# Antibody substitutions against a bacterial DUF2620 domain-containing protein

The target is a DUF2620 domain-containing protein from Bacteria.

Target sequence: MKKIVIGGQIDKNEVKDLVEKFSEGQFEIDIKSDLDAAMAVKSGQADYYVGACNTGGGGALAMALALLGRENCVTVSMPGNVMPEAEIRENVQSGKTAFGFTAQHKETVIPIIMDELKKTII

Starting antibody, heavy-chain and light-chain variable domains: VH: QVQLQQSDAELVKPGASVKISCKASGYTFINREFHWVKQKPEQGLEWIGYIDHKFDNTKYNEKFKGKATLTADKSSSTAYMQLNSLTSEDSAVYFCKMTRGDYWGQGTTLTVSS VL: DIVMTQSQKFMSTSLGNRVSVTCKASQNIGRGLAWFQQKPGQSPKTLIYSASSRASGVPDRFTGSGSGTDFTLTINNVQSEDLAEYFCQQYKTVPLTFGGGTKLEIK

Folding the sequences together gives this model.
């Protein structure tokens, strides 16, 4: 079963609950520290990283950027700015494995990310 | 437009090895899994394993460990499957499949005959 | 390993009819089930993933249903191009495993 690790700095339980809801039982979901989450994706122990912070994906993605590379990471929202749905979908489709966002946008961005991730396993 | 081109059919003797290729064109090779599937006429489909060449991660069906070795070459956008110690039971059509879309290679027929 | 059983090896129908292909998993796989179509001499093609979601470009006359252990692919208004073999596959647990296939013939 494909794995999603919840990293980031805040709202880890709330982010996990939303990811679980929209996964429809197709993903195993674990909460980890940012370092452990990024290491899990790099080693193949996990397939995707999802994380929130107060200021956008930068703080949520620091370890993922360092370990997975900038080309594998995307910030999908910042305070006052949510990436358009089509662009979020494009980033998942292009092969991004780490997703960062502002915690207040979790209900907006997680459903879109999860809809696209369910397509990647086929 | 993604296309997967597999190497040509092979006729080999028992005990030999063969390396089947699967070349992707039209998309980036990055962060994609290449799965390999065996098809025998009366035994249906068997999953061999996959390679995620970005992080060099592989997963194998235990049945094919030691039989199959999966590798990839990022510079040529090509996935490889090597089959060792061939027997007549290895005679089949082998498919590669790339995830993140419904992309299948055309199949490579392997015939192992004395 | 999870055994996928398609009890109907052959089915015969007429143009315009409805057919149902069944697949049973040896243990609960949730919705981790795909359906493939394979025409003679061709590679497989994904029809359905996540038990009921149609892959891109698949006509809406193909529908998938079920969860857990019992799954059905339904083909409404069968067309001549639907002459093929149909396989289920579970992808919840490694190793990924396929059903034995169901060959659809059109009278």
């Amino acid at each position: 079963m494909k794995k999603i690790v919840i990293g980031g700095q805040i709202d880890k339980n709330e982010v996990k609950d939303l990811v679980e809801k929209f996964s429809e039982g197709q993903f195993e979901i674990d909460i980890k520290s940012d370092l452990d989450a990024a290491m899990a994706v790099k080693s193949g122990q996990a397939d995707y990283y999802v994380g929130a912070c107060n200021t956008g994906g930068g703080g949520a993605l620091a370890m993922a950027l360092a370990l997975l590379g900038r080309e594998n990471c995307v910030t999908v929202s910042m305070p006052g700015n949510v990436m358009p749905e089509a662009e979020i979908r494009e980033n998942v489709q292009s092969g991004k494995t780490a997703f960062g966002f502002t915690a207040q946008h979790k209900e907006t961005v997680i459903p879109i990310i999860m809809d696209e991730l369910k397509k990647t396993i086929i | 437009q993604v296309q997967l081109q597999q190497s040509d059919a092979e006729l080999v003797k028992p005990g030999a090895s063969v390396k089947i290729s699967c070349k992707a064109s039209g998309y980036t090779f990055i962060n994609r899994e290449f799965h390999w599937v065996k098809q025998k006429p009366e035994q249906g489909l068997e999953w061999i394993g996959y390679i995620d060449h970005k992080f060099d991660n592989t997963k194998y069906n235990e049945k094919f460990k030691g039989k199959a070795t999966l590798t990839a070459d990022k510079s040529s956008s090509t996935a490889y499957m090597q089959l060792n110690s061939l027997t007549s039971e290895d005679s089949a059509v082998y498919f590669c499949k790339m995830t993140r879309g419904d992309y299948w290679g055309q199949g490579t027929t392997l015939t192992v005959s004395s | 390993d999870i055994v996928m059983t398609q009890s109907q090896k052959f089915m015969s129908t007429s143009l315009g009819n409805r057919v149902s292909v069944t697949c049973k998993a040896s243990q609960n796989i949730g919705r981790g089930l795909a359906w493939f179509q394979q025409k003679p001499g061709q590679s497989p093609k994904t029809l359905i993933y996540s038990a009921s979601s149609r892959a891109s470009g698949v006509p809406d006359r193909f529908t998938g249903s079920g969860s857990g252990t019992d799954f059905t692919l339904t083909i409404n208004n069968v067309q001549s191009e639907d002459l093929a073999e149909y396989f289920c596959q579970q992808y919840k647990t490694v190793p990924l495993t396929f059903g034995g296939g169901t060959k659809l013939e059109i009278k």

Every structure and every binding effect described here is computed; nothing has been measured.

## Light-chain G30N

Numbering runs sequentially along each chain. Light-chain Gly30 sits in CDR-L1 and has no steady contact with the target. This design replaces it with asparagine. Predicted affinity is essentially unchanged, so the starting antibody remains the working design. The Asn30 side chain does hydrogen-bond to the backbone of the target's Gly25 and pack against it. One added polar contact at this edge probably brings too little to matter.

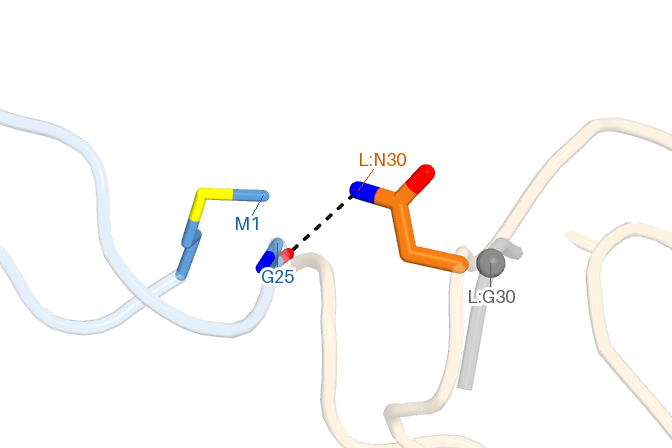
Light-chain G30N near target residues Met1 and Gly25, with the old side chain in gray, the new one in orange and the target in blue. Throughout, dashed lines are the polar contacts of just the one model drawn; the text follows the consensus of the predictions, so the two can differ.

## Heavy-chain H53P and R100G

Two heavy-chain substitutions come together. His53, in CDR-H2, has no steady target contact. Arg100, in CDR-H3, hydrogen-bonds through its side chain to the target's Tyr48 and to the backbone of Val92, packs on Gly95 and Thr120, and pairs backbone to backbone with Ile122.

The pair is predicted to bind more tightly and becomes the working design. Pro53 still has no steady contact, while Gly100 pairs through its backbone with both Thr120 and Ile122. Nearby, the side chains of heavy-chain Tyr27 and Arg32 now hydrogen-bond to the backbone of Gln93, and that of Asn31 switches from the backbone of Gly95 to that of Ser94. Losing the bulky arginine may let the loop sit closer, but the two substitutions are not separated.

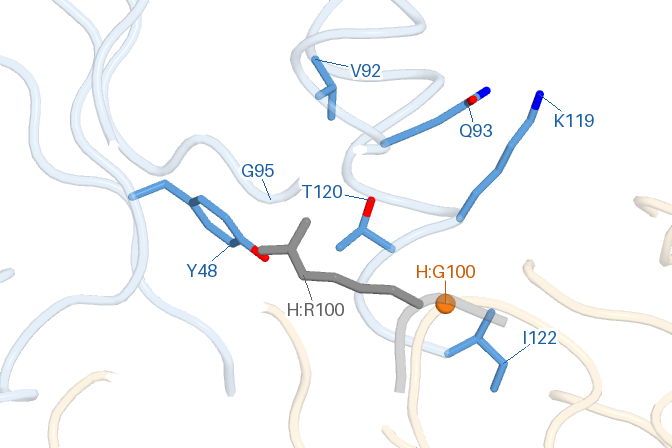
Heavy-chain R100G with target residues Tyr48, Val92, Gln93, Gly95, Lys119, Thr120 and Ile122.

## Heavy-chain N57K and light-chain R31W

Heavy-chain Asn57, in CDR-H2, makes slight contact with the target's Ser43 and Gly44. Light-chain Arg31, in CDR-L1, packs on Glu24 and forms a salt bridge with it. They become lysine and tryptophan.

This design is predicted to bind far more weakly, and the working design stands. The model finds no reliable placement for the altered antibody, so no new contacts can be described. Loss of the positive charge facing Glu24 may contribute, though the effect of Lys57 cannot be told apart from it.

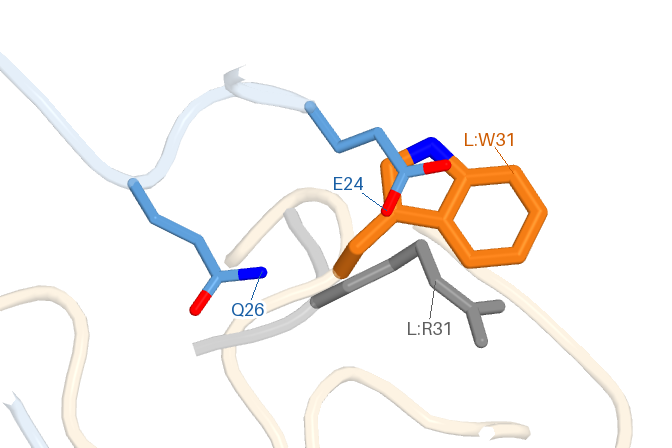
Light-chain R31W with target residues Glu24 and Gln26.

## Light-chain Y49F

Tyr49 is a light-chain framework residue that packs on the target's Lys119 and Ile122. Phenylalanine keeps the ring and drops the hydroxyl. Predicted affinity holds level, and the tyrosine stays. Phe49 packs on the same two residues, which suggests that the aromatic ring matters here more than the hydroxyl.

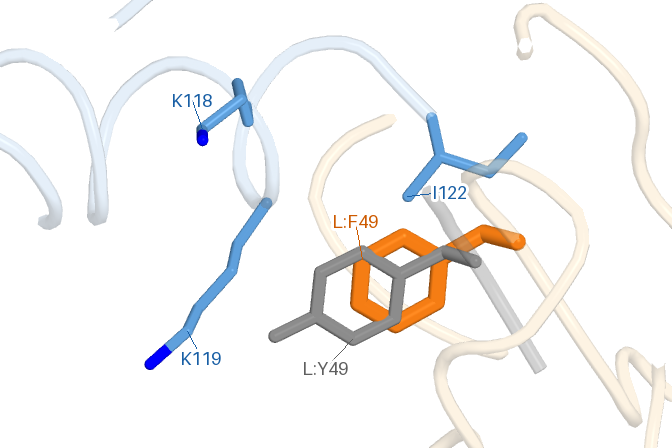
Light-chain Y49F with target residues Lys118, Lys119 and Ile122.

## Heavy-chain G101Y

Gly101 lies in CDR-H3, just grazing the target's Lys119 and Ile122. The substitution puts a large aromatic side chain there. Predicted affinity decreases, and the glycine is kept. Tyr101 packs on both residues, yet heavy-chain Tyr50 loses its hydrogen bond to Lys2 and heavy-chain Thr99 loses its packing on Ile122. The added bulk probably costs more in the neighboring contacts than it earns.

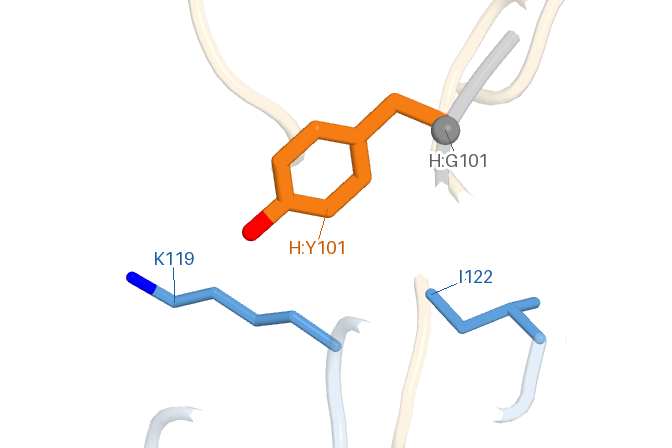
Heavy-chain G101Y with target residues Lys119 and Ile122.

## Heavy-chain E33W

Glu33, in CDR-H1, forms a salt bridge with the target's Lys2, although it also lies near the like-charged Asp47. Tryptophan removes the charge. The result is predicted to bind more weakly, and the working design is unchanged. Trp33 packs on Lys2, and light-chain Tyr91 gains packing on Gln26, but the hydrogen bond from heavy-chain Tyr50 to Lys2 disappears. Packing alone is probably a poor exchange for an opposite charge beside this lysine.

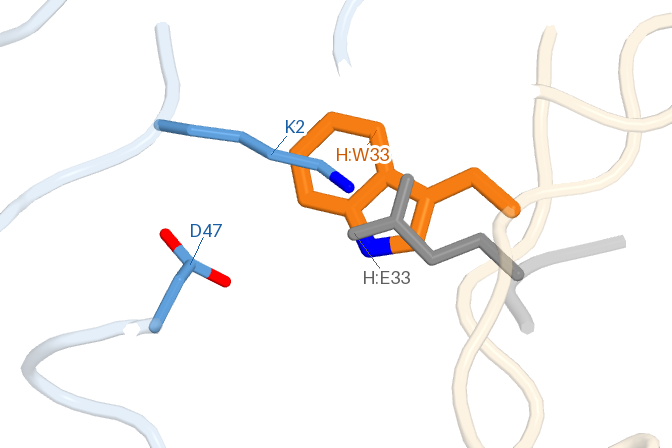
Heavy-chain E33W with target residues Lys2 and Asp47.

## Light-chain K92F

Lys92, in CDR-L3, packs on the target's Met1 and pairs with it backbone to backbone. Here it becomes phenylalanine. Predicted affinity is lower, and the lysine stays. Phe92 keeps both the packing and the backbone pairing, so the contacts do not explain the loss.

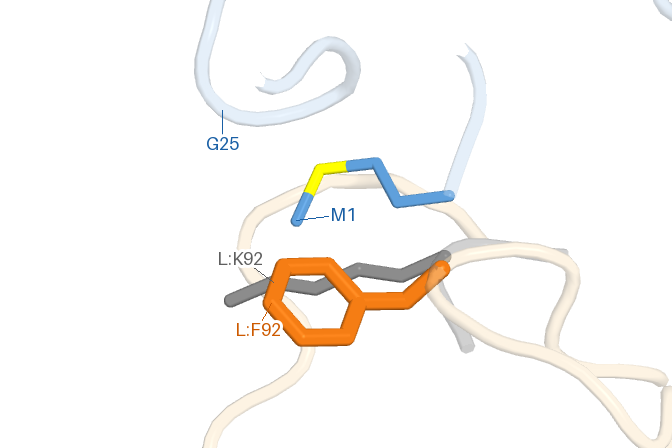
Light-chain K92F with target residues Met1 and Gly25.

## Heavy-chain N31L and light-chain K92A

In the working design, the side chain of heavy-chain Asn31, in CDR-H1, hydrogen-bonds to the backbone of the target's Ser94 and packs on Gly95. Light-chain Lys92 has the Met1 contacts just described. Leucine and alanine replace them.

The double substitution is predicted to bind more weakly and is not adopted. Leu31 still packs on Gly95 but has no hydrogen bond, and Ala92 only brushes Met1. Heavy-chain Lys54 also stops packing on Asn72. A nonpolar leucine cannot replace asparagine's polar contact, which may be part of the cost; the share due to Ala92 is unknown.

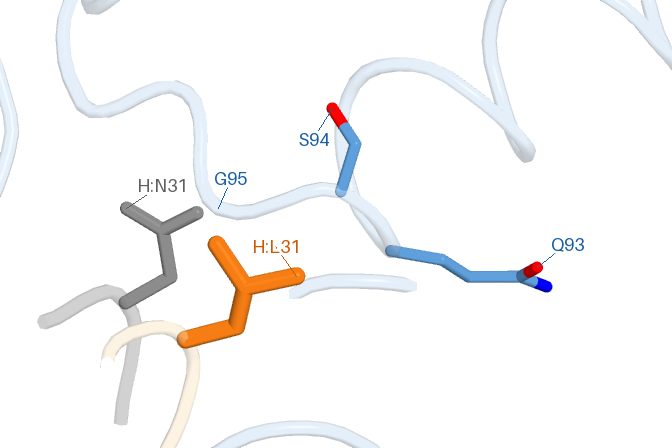
Heavy-chain N31L with target residues Gln93, Ser94 and Gly95.

## Heavy-chain F55E

Phe55, in CDR-H2, packs on Leu68, which lies on a target helix. Glutamate takes its place. Predicted affinity falls, leaving the working design as it was. Glu55 touches only Ser43 and Gly44, and lightly. Hydrogen bonds around it rearrange: heavy-chain Asn31, Arg32 and Thr99 reach the backbones of Gly95, Val92 and Thr120, while the earlier ones from Tyr27 to Gln93 and from Asn31 to Ser94 are lost. A charged side chain is likely a poor stand-in for an aromatic ring against leucine.

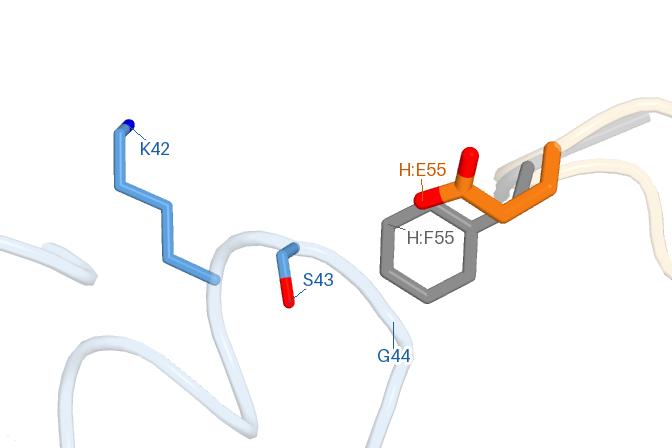
Heavy-chain F55E with target residues Lys42, Ser43 and Gly44, the old binder laid onto the new pose.

## Light-chain A34W

Ala34, in CDR-L1, is a small residue that packs on the target's Ile122. Tryptophan is far larger. Predicted affinity drops sharply, and the alanine is retained. No dependable placement emerges from the model, so Trp34 has no contacts to report. The likeliest reason is size: there may be no room for so large a side chain.

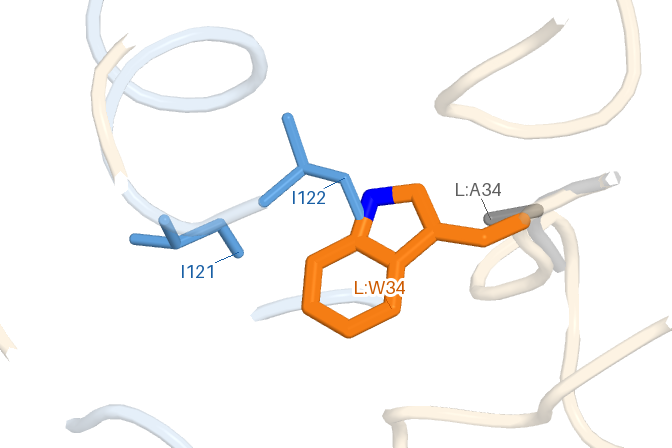
Light-chain A34W with target residues Ile121 and Ile122, the variant laid onto the earlier design's pose.

## Heavy-chain R32L

The side chain of Arg32, in CDR-H1, hydrogen-bonds to the backbone of the target's Gln93. Leucine gives up that bond and the charge. Predicted affinity increases, and Leu32 enters the working design.

Leu32 packs on Gly95. In heavy-chain CDR-H2, Lys54 now packs on Thr97 and Asn57 hydrogen-bonds to the backbone of Lys42; in CDR-H3, Thr99 does so to that of Thr120. Hydrogen bonds from Asn31 to Ser94, Tyr50 to Lys2 and Lys54 to Asn72 are lost. A nonpolar side chain probably suits the surface at Gly95 better than a charged one.

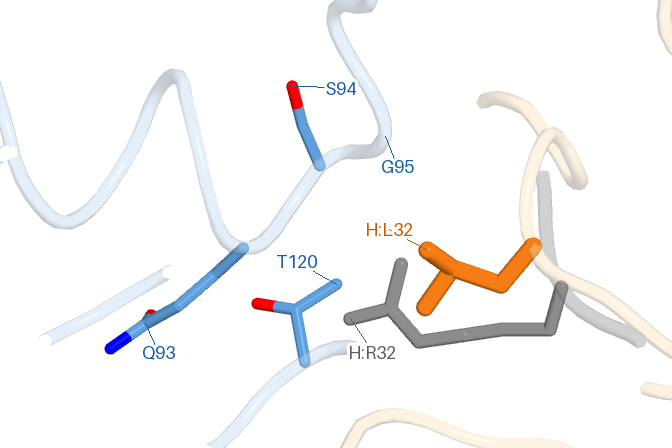
Heavy-chain R32L with target residues Gln93, Ser94, Gly95 and Thr120.

## Heavy-chain D52K

Asp52, in CDR-H2, has no steady contact with the target. Lysine reverses its charge. This design is predicted to bind more tightly than the one carrying Leu32 alone, and it becomes the working design.

Lys52 forms a salt bridge with the target's Asp47. Heavy-chain Lys54 gains one with Glu71, and Asn57 a hydrogen bond to the backbone of Ser43. In return, Asn31 no longer packs on Gly95, Lys54 leaves Thr97, and Thr99 loses its bond to Thr120. The plainest explanation is charge: a positive side chain now faces an acidic residue.

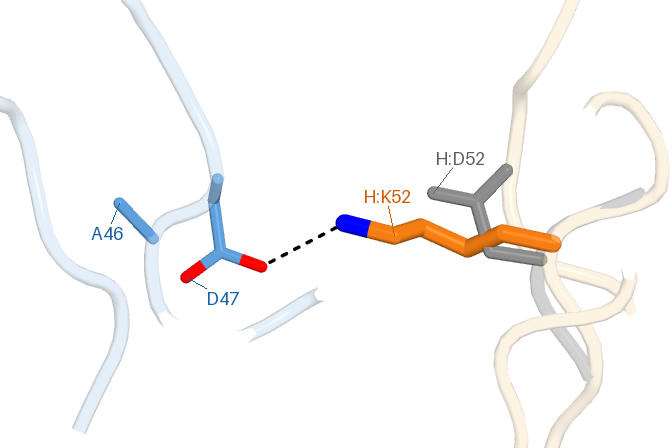
Heavy-chain D52K with target residues Ala46 and Asp47.

## Light-chain Y49F and Y91D

Y49F returns, this time with a second light-chain substitution. Tyr49 now packs on the target's Lys118, Lys119 and Ile122. Tyr91, in CDR-L3, hydrogen-bonds to Gln26 and packs on Ile121 and Ile122.

Together the two are predicted to bind far more weakly, and neither is kept. The whole antibody shifts on the target. Phe49 packs on Ile121 and Ile122, while Asp91 keeps only a backbone pairing with Met1. Heavy-chain Lys54 also gives up its salt bridge with Glu71. Since Y49F alone made no difference in an earlier design, placing a charged aspartate near two isoleucines is the likelier cause, though not a proven one.

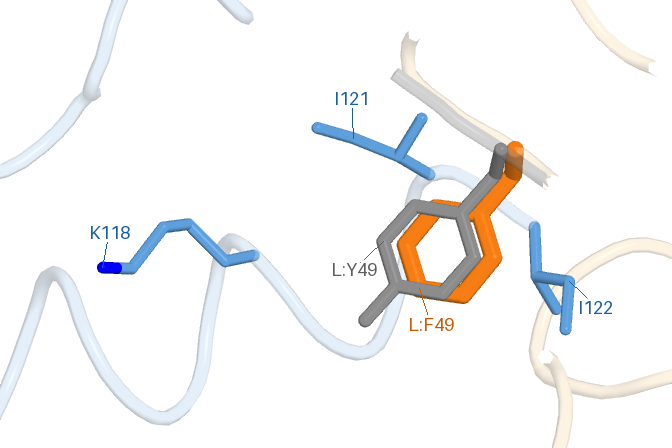
Light-chain Y49F with target residues Lys118, Ile121 and Ile122, the old binder laid onto the new pose.

## Light-chain K92Y

Lys92 again pairs with and packs on the target's Met1, and tyrosine now replaces it. Predicted affinity barely moves, and the lysine stays. Tyr92 packs on Met1 without the backbone pairing. Why tyrosine is tolerated where phenylalanine was not is unclear from the contacts.

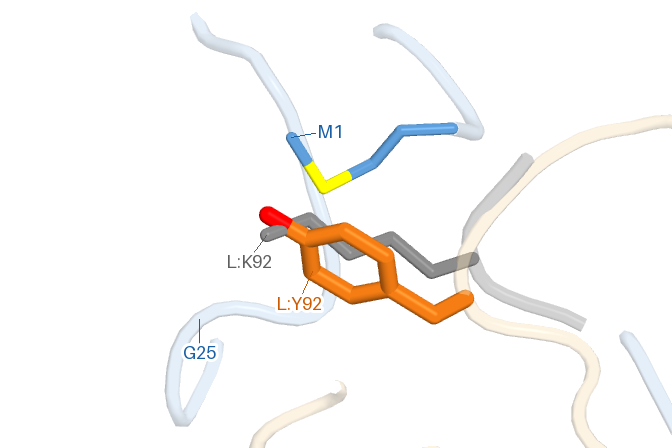
Light-chain K92Y with target residues Met1 and Gly25.

## Heavy-chain L32D and K54S

Leu32 now packs on the target's Ser94 and Gly95, and Lys54 holds its salt bridge with Glu71. Aspartate and serine replace them. Predicted affinity is much lower, and both original residues remain.

Neither Asp32 nor Ser54 makes a steady contact, although heavy-chain Asn31 regains a hydrogen bond to the backbone of Gly95 and packs there. Losing a nonpolar contact and a charge pair at once plausibly accounts for the drop, but the two losses cannot be weighed separately.

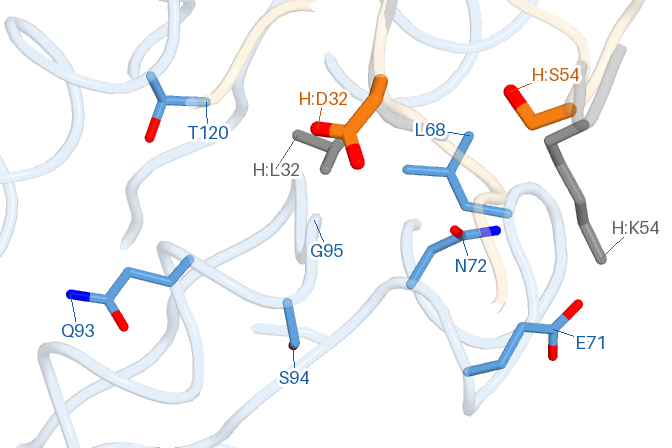
Heavy-chain L32D and K54S with target residues Leu68, Glu71, Asn72, Gln93, Ser94, Gly95 and Thr120.

## Light-chain G32L and S53R

Gly32, in CDR-L1, and Ser53, in CDR-L2, both lack steady target contacts. Leucine and arginine replace them. The pair is predicted to bind more tightly and becomes the working design.

Leu32 packs on the target's Met1 and Gln26. Arg53 forms salt bridges with Glu24 and Asp115, despite lying near the like-charged Lys118. Light-chain Lys92 stops packing on Met1. Both new side chains plausibly help, one by nonpolar packing and the other by charge, but the gain belongs to the pair.

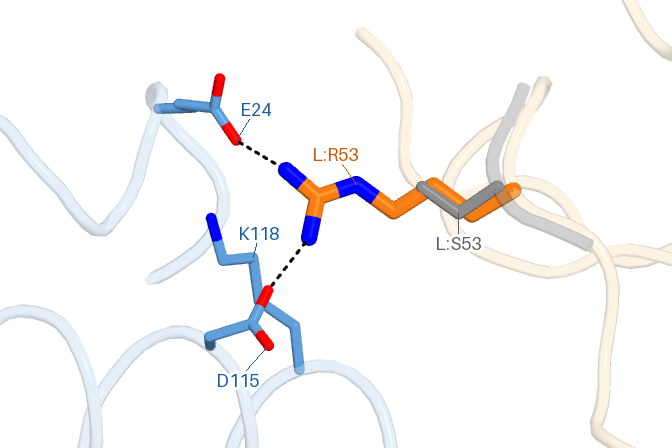
Light-chain S53R with target residues Glu24, Asp115 and Lys118.

## Heavy-chain Y103N and light-chain L32F

Heavy-chain Tyr103, in CDR-H3, lightly touches the target's Gln93. Light-chain Leu32 packs on Met1 and Gln26. They become asparagine and phenylalanine.

This design is predicted to bind far more weakly, so the working design stands. Asn103 makes no steady contact, whereas Phe32 packs on Met1, Gly25 and Gln26. Heavy-chain Gly100 loses its backbone hydrogen bond to Gln93, and light-chain Tyr49 its packing on Lys118. These modest changes do not fully explain so large a drop, nor do they show which substitution drives it.

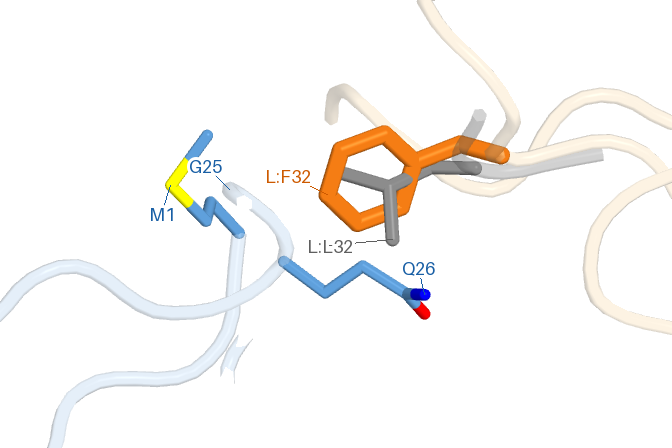
Light-chain L32F with target residues Met1, Gly25 and Gln26.

## The best design

The best design carries heavy-chain R32L, D52K, H53P and R100G with light-chain G32L and S53R. It is predicted to bind far more tightly than the starting antibody.

Best design, heavy-chain and light-chain variable domains: VH: QVQLQQSDAELVKPGASVKISCKASGYTFINLEFHWVKQKPEQGLEWIGYIKPKFDNTKYNEKFKGKATLTADKSSSTAYMQLNSLTSEDSAVYFCKMTGGDYWGQGTTLTVSS VL: DIVMTQSQKFMSTSLGNRVSVTCKASQNIGRLLAWFQQKPGQSPKTLIYSASRRASGVPDRFTGSGSGTDFTLTINNVQSEDLAEYFCQQYKTVPLTFGGGTKLEIK

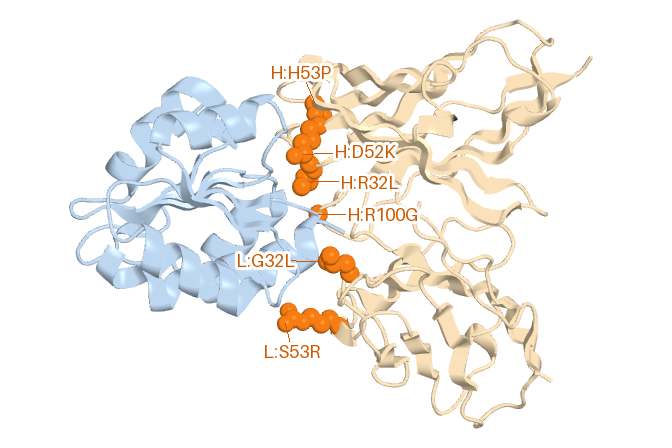
The whole final complex, target in pale blue and binder in pale orange, with the side chains that differ from the start as orange spheres.

## What this target wants from a binder

The predictions favor matching charge to charge around the target's rim. On the heavy chain, Glu33 suits Lys2, Lys52 suits Asp47, and Lys54 appears to suit Glu71, though its loss was tested only alongside another. On the light chain, Arg53 faces Glu24 and Asp115, with its benefit shared with Leu32.

Between these charges, the predictions favor nonpolar and aromatic side chains: heavy-chain Leu32 at Ser94 and Gly95, heavy-chain Phe55 at Leu68, and an aromatic ring at light-chain 49. Light-chain Tyr91, beside Ile122, probably belongs with them. Heavy-chain Asn31 and Asn57 offer polar contacts to the target's backbone, but their replacements were tested only in pairs.

Space is the other constraint. Small residues are favored at heavy-chain 101 and light-chain 34, and perhaps at heavy-chain 100, where glycine arrived together with Pro53. What to avoid follows: bulk at those tight positions, acidic side chains in place of the nonpolar contacts, and loss of a charge that already has a partner. Light-chain 92 remains a caution, since lysine and tyrosine are predicted to serve equally well there and phenylalanine less well, for no visible reason.